# Side-chain changes in a minibinder against an archaeal class IV adenylate cyclase

The target is a class IV adenylate cyclase from a Candidatus Diapherotrites archaeon, and the sequence used may be a single domain of it. The site is a mostly helical surface of basic and hydrophobic residues, which a 63-residue minibinder meets with its second and third helices.

Target sequence: MPKKKNTEIELKFLEINPSKVRGRLLKLGAKHFPEEVQKINVFDFPDYRLEKQKAVLRLRREHGKTMLCFKKLQKSKKARQMREIQTEVSSFEKTKQLLEAIGLKLIGDKEKKRESFKLGKTSLEIDTFPGIPSFLEIEAENSKEIEKTARFLGISMKKATKMRGEEVLKHYLKDKYSRIWKFQ

Starting binder sequence: MRRRPPMSGRDKRALIRRVRRMLDAGASEEEVVDVVIDAVHRYGGNNDALIDRVLEIIDEYQQ

All structures and binding outcomes here are computed predictions, not measurements. Each variant is made from, and compared with, the best design so far, called the parent. Changes are always in the binder.

## Contacts around target R151 and K27

The first variant combines E29I in helix 2 with L55E in helix 3. In the parent, E29 forms a salt bridge with target R151, and L55 rests against target K148, R151 and F152. All told, the variant is predicted to bind the target far more weakly. It cannot be placed reliably on the target, so its contacts are unknown. Removing a charge pair and putting a carboxylate beside an aromatic ring could both contribute.

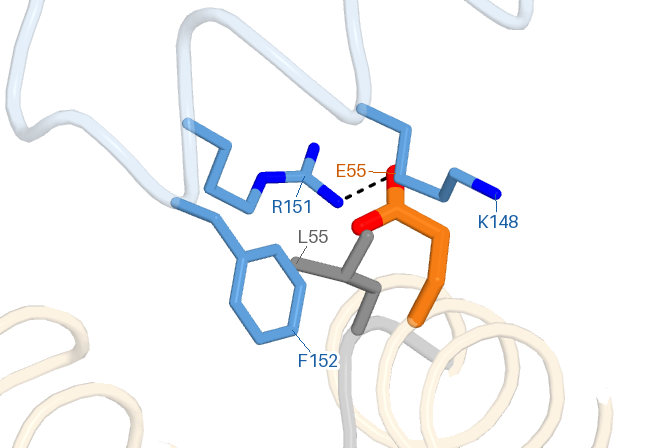
The L55E change beside target K148, R151 and F152, with the old side chain in gray, the new one in orange and target residues in blue. These views use one predicted model apiece and draw its polar contacts as dashes; some don't hold up in repeat predictions, and the text doesn't count them.

V40I and H41A alter neighbors in helix 2, where V40 has no stable target contact and H41 lies against target K27. The predicted binding of this variant is stronger than that of the parent. I40 grazes target K27 and L28, A41 keeps the K27 contact, and binder D48 gains a salt bridge with target K148. Isoleucine may extend the hydrophobic face while alanine meets the lysine with less bulk, though their effects are not separated here. Both changes are carried forward.

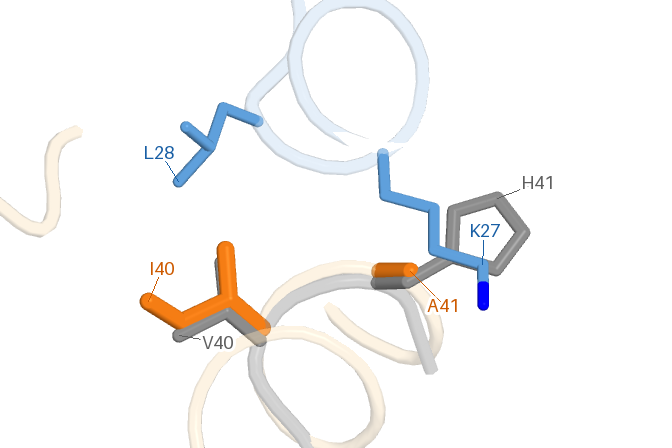
The H41A and V40I changes beside target K27 and L28.

E29T is paired with I51L in helix 3. E29 bridges to target R151, and I51 contacts target K148 and F152. Swapped into the parent, these changes impair predicted binding. T29 finds no lasting partner, L51 touches only F152, and binder V36 loses its own F152 contact. The cost may come from the missing charge, from the different branching of leucine, or from both.

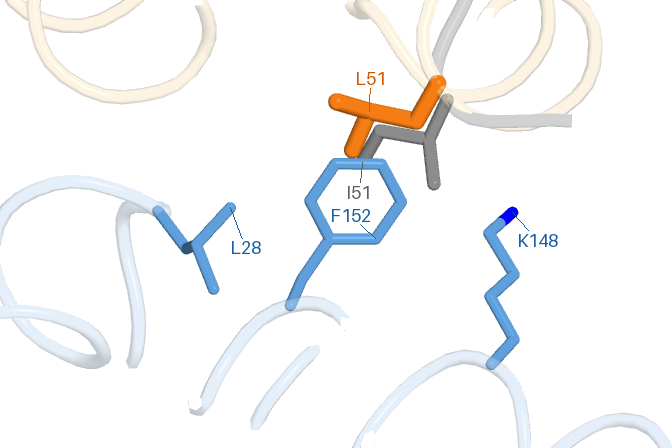
The I51L change beside target L28, K148 and F152.

E29P and D59N replace the acids that pair with target R151 from helices 2 and 3, respectively. The computed affinity conferred by these changes trails that of the parent by a wide margin. No dependable bound arrangement emerges. Neither new residue can balance the arginine's charge, and proline may also disturb helix 2.

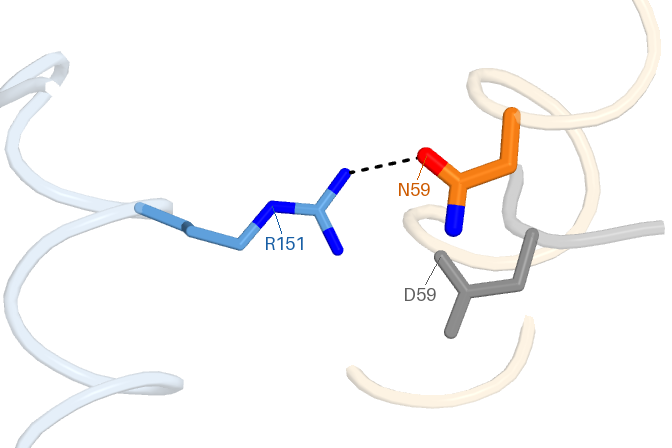
The D59N change beside target R151.

## Contacts around target R24 and F152

E29R and E30Q replace helix 2 glutamates that form salt bridges in the parent with target R151 and R24, respectively. Overall, this variant is expected to bind far more weakly. The binder sits differently, with R29 hydrogen bonding to the backbone of target K27 and leaning on L28, while Q30 makes no persistent contact. Making this end of the helix more positive probably suits the target's arginines poorly.

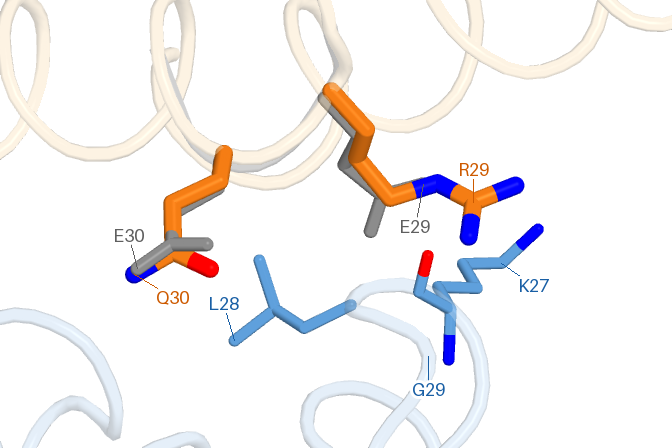
The E29R and E30Q changes beside target K27, L28 and G29, with the parent superposed on the variant's pose.

I51V and V54L exchange aliphatic residues in helix 3. Both original side chains contact target F152, and I51 also reaches K148. The modelled binding of this variant is much weaker than that of the parent. V51 retains only F152, L54 has no stable contact, and binder E30 loses its salt bridge with target R24. Redistributing bulk around the aromatic ring may unsettle the interface even though both positions stay hydrophobic.

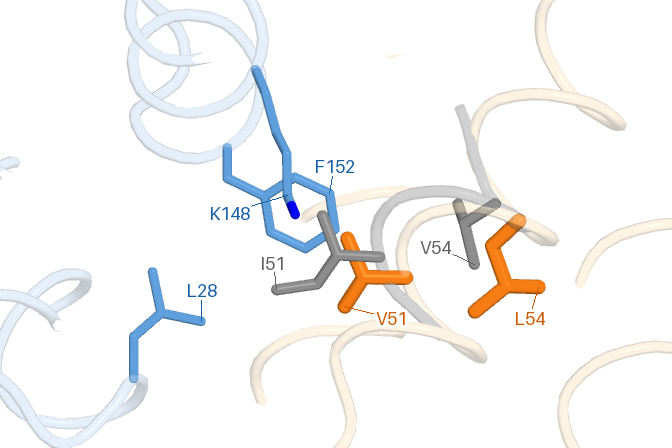
The I51V and V54L changes beside target L28, K148 and F152.

V33Y and D34Q fall in helix 2, where V33 sits against target F152 and D34 pairs with target R24. Introduced into the parent, they severely impair predicted binding. The binder adopts another orientation, in which Y33 contacts target L28, L119 and F152 and hydrogen bonds to T149, while Q34 brushes E145. Tyrosine may be too large for the space valine occupies, and glutamine gives up a charge pair. New contacts in a shifted pose evidently need not replace the old ones.

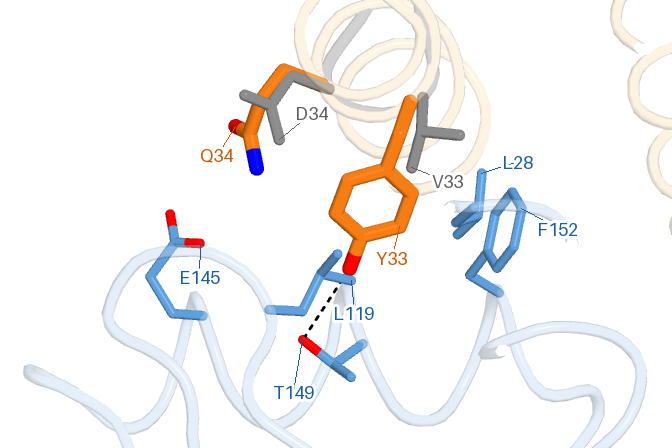
The V33Y and D34Q changes beside target L28, L119, E145, T149 and F152, with the parent superposed on the variant's pose.

E30G removes a side chain that forms a salt bridge with target R24. The predicted affinity conferred by E30G trails that of the parent. G30 makes no lasting target contact. The lost charge pair is a likely cause, and glycine's low helix propensity may add to it.

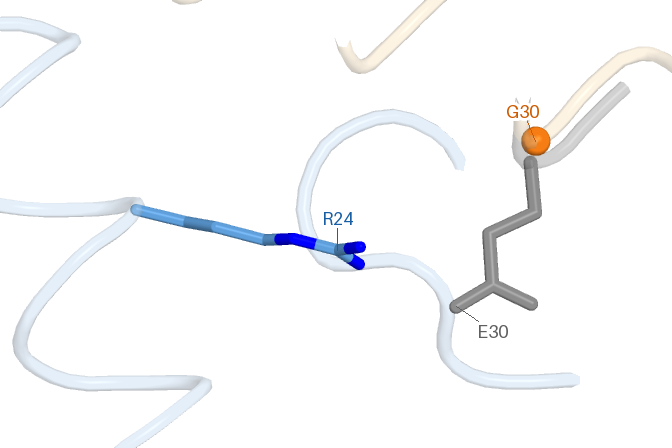
The E30G change beside target R24.

D11Q and E30D come together. D11, in helix 1, has no stable target contact, whereas E30 pairs with target R24. All told, the variant is predicted to bind more strongly. Q11 remains unengaged, but D30 forms salt bridges with target K20 and R24 and a backbone hydrogen bond with R24. The shorter acid may hold its charge in a better position between these basic residues, although a contribution from D11Q cannot be excluded. Both changes enter the parent.

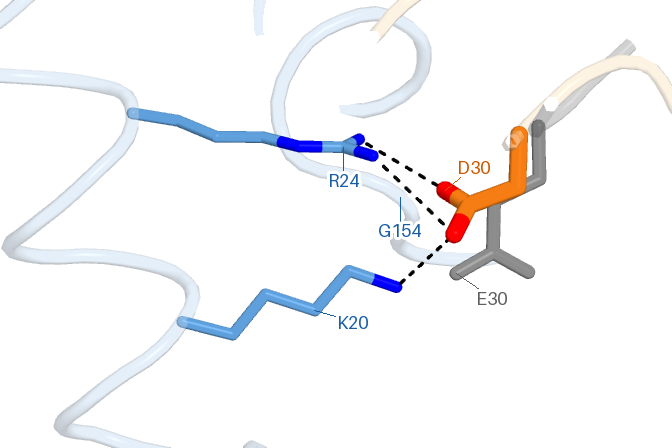
The E30D change beside target K20, R24 and G154.

## The basic rim of the site

A41L enlarges the helix 2 residue that lies against target K27. The computed binding of this variant is weaker than that of the parent. L41 still touches K27, so the contacts alone do not explain the result. Together with the earlier replacement of histidine, it suggests that a small side chain fits here more comfortably.

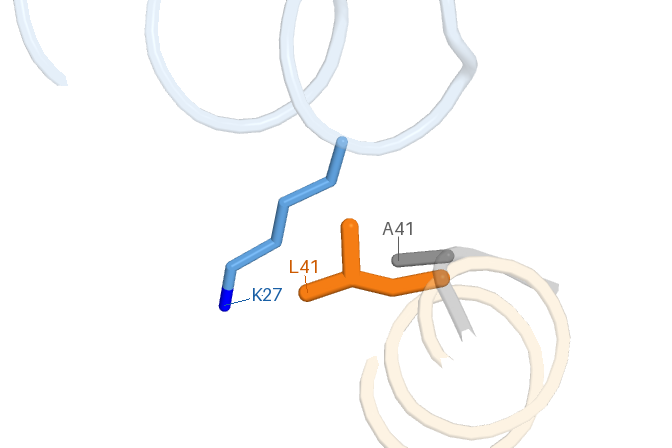
The A41L change beside target K27.

D34N and D59Y replace aspartates that pair with target R24 and R151, respectively. Swapped into the parent, they greatly impair modelled binding. N34 only skims R24, Y59 has no steady partner, and binder L55 loses contact with R151. Neutralizing acids on both helices probably weakens the charge match with the site, but the share of each change is unknown.

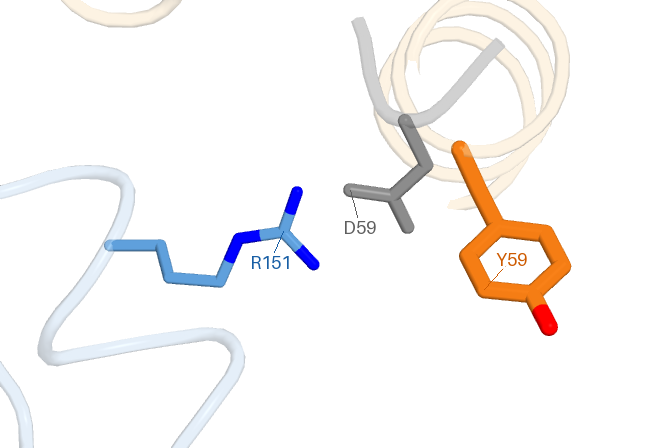
The D59Y change beside target R151.

## The patch formed by target L28 and F152

I51V, now made alone, shortens a side chain that contacts target K148 and F152. The predicted affinity conferred by I51V roughly equals that of the parent. V51 keeps both contacts, which may explain the tolerance, and the parent retains isoleucine. In hindsight, V54L or its combination with valine is the likelier source of the earlier loss, although that variant has a different parent.

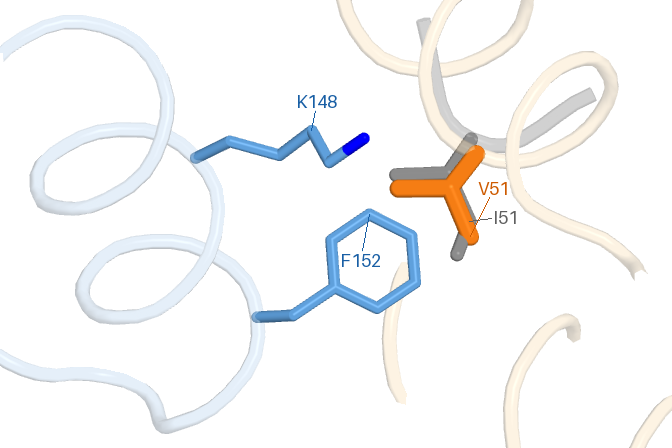
The I51V change beside target K148 and F152.

I51V is next combined with I40V, which restores the starting residue at that position. In the parent, I40 rests on target L28, and I51 on target K148 and F152. Taken together, the changes give a variant expected to bind more weakly. V40 no longer holds a target contact, and V51 touches only F152. Because I51V alone is about neutral in this parent, the loss points to I40V and suggests that reaching L28 matters, at least alongside V51.

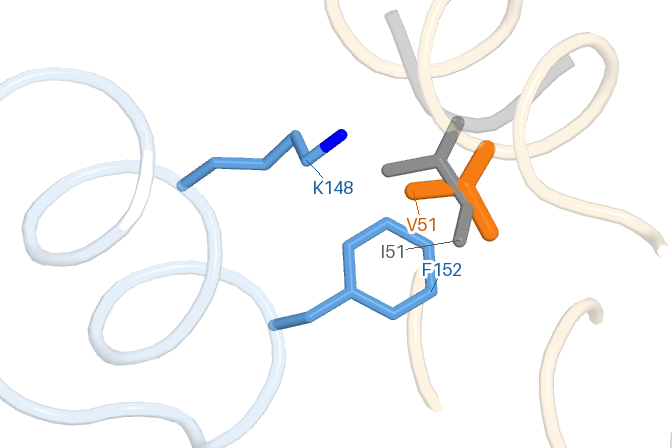
The I51V change in the I40V/I51V variant, beside target K148 and F152.

I51M puts a longer, unbranched side chain where isoleucine meets target K148 and F152. The predicted binding of this variant is stronger than that of the parent. M51 keeps these contacts and extends to target L28. Binder D34 also settles against target R24, and binder D48 adds a backbone hydrogen bond with target K148. Methionine's reach and flexibility probably let it span the hydrophobic patch, which isoleucine, leucine and valine do not do here. I51M is carried forward.

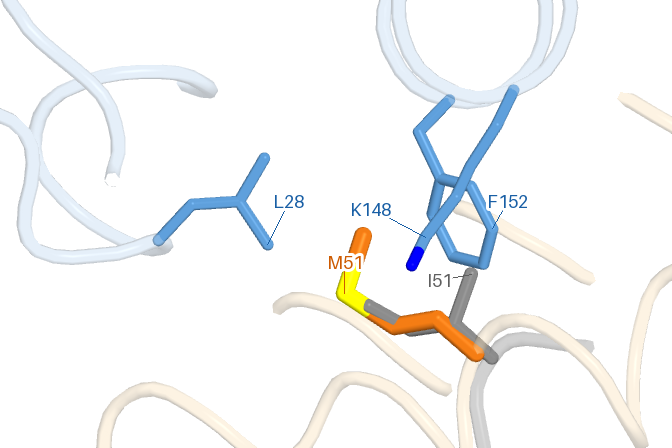
The I51M change beside target L28, K148 and F152.

## Contacts around target K148, R151 and R24

E29K and D48N replace acids in helices 2 and 3. E29 pairs with target R151, while D48 holds target K148 through a salt bridge and a backbone hydrogen bond. Placed in the parent, the changes impair computed binding. K29 has no stable contact, N48 only grazes K148, and binder D34 no longer packs against target R24. Charge reversal near the arginine and charge loss near the lysine are both plausible causes.

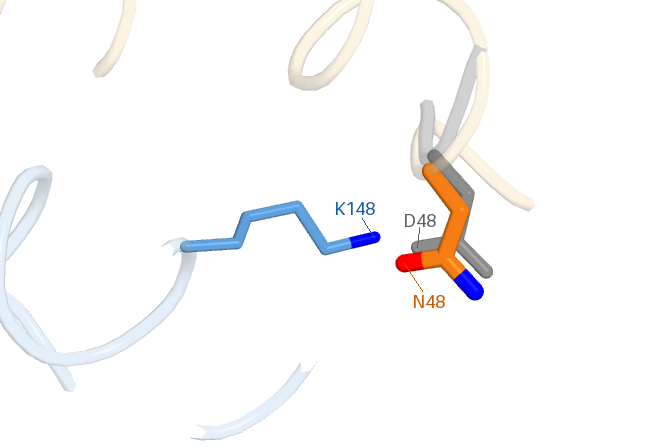
The D48N change beside target K148.

I37M and L55A alter broadly connected hydrophobic residues. I37 contacts target R24, K27, L28 and F152, and L55 contacts target K148, R151 and F152. The modelled affinity conferred by the pair falls far below that of the parent. M37 keeps the same partners, whereas A55 retains only R151, with which it adds a backbone hydrogen bond. Binder E29 gains packing against R151, but the D30 backbone hydrogen bond and D34 packing at target R24 disappear, as does the contact of binder V36 with F152. A gap left by the leucine is a reasonable explanation, though methionine may also shift the fit.

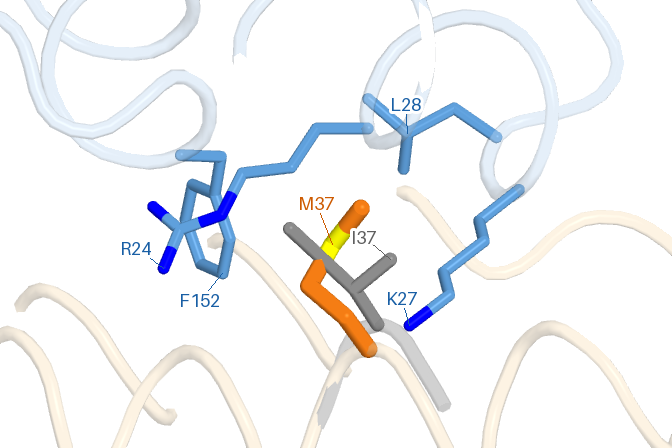
The I37M change beside target R24, K27, L28 and F152.

D34E and D52Q lengthen one acid and replace another with an amide. D34 lies against target R24 and forms a salt bridge with it, and D52 pairs with target K148. All told, the variant is predicted to bind about as well as the parent, and it is not adopted. E34 preserves the salt bridge, while Q52 lightly touches target K144 and K148. The backbone hydrogen bonds of binder D30 and D48 are lost, as is the contact of binder M51 with K148. These losses may be tolerated because R24 and K148 both retain acidic partners.

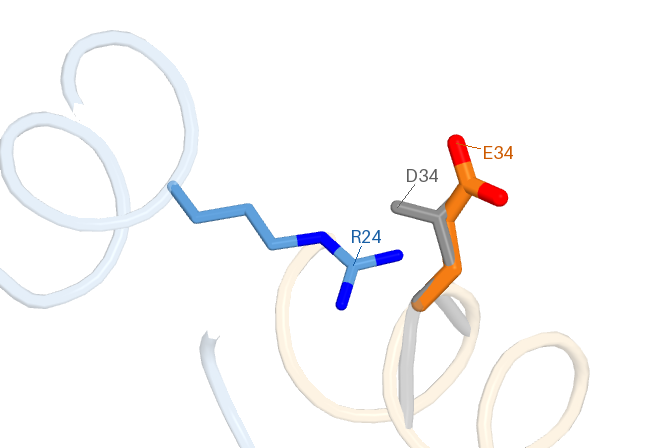
The D34E change beside target R24.

## The complete interface

The best design carries D11Q, E30D, V40I, H41A and I51M. It is predicted to bind far more strongly than the starting binder, and its interface is modelled with confidence.

Final binder sequence: MRRRPPMSGRQKRALIRRVRRMLDAGASEDEVVDVVIDAIARYGGNNDALMDRVLEIIDEYQQ

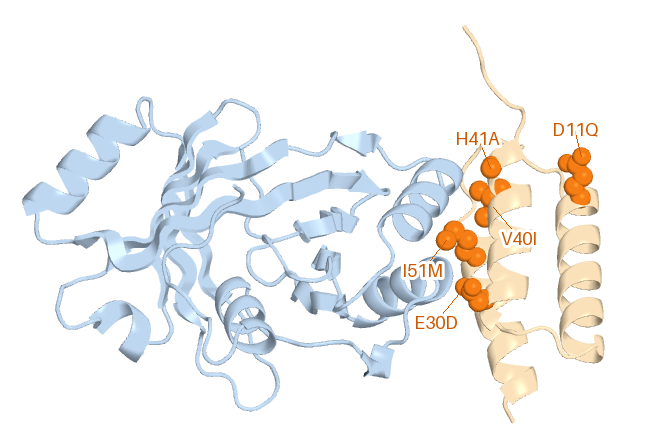
The final complex, with the target in pale blue, the binder in pale orange and side chains that differ from the start as orange spheres.

The predictions favor a closely fitted hydrophobic center. Binder V33, V36, I37, V54 and L55 cover target F152, while isoleucine at binder position 40 reaches target L28 and a flexible methionine at position 51 spans both. At binder position 41, beside target K27, alanine is preferred to leucine.

Around this center they favor acids facing the target's basic residues: binder E29 and D59 for R151, D30 for K20 and R24, D34 for R24, and D48 for K148. Binder D38 pairs with target K27 but is untested, and D34E with D52Q is tolerated. The changes to avoid, mostly inferred from paired substitutions, are removing or reversing the charges that face target R24 and R151, enlarging binder V33 or V54, and making L55 small or acidic.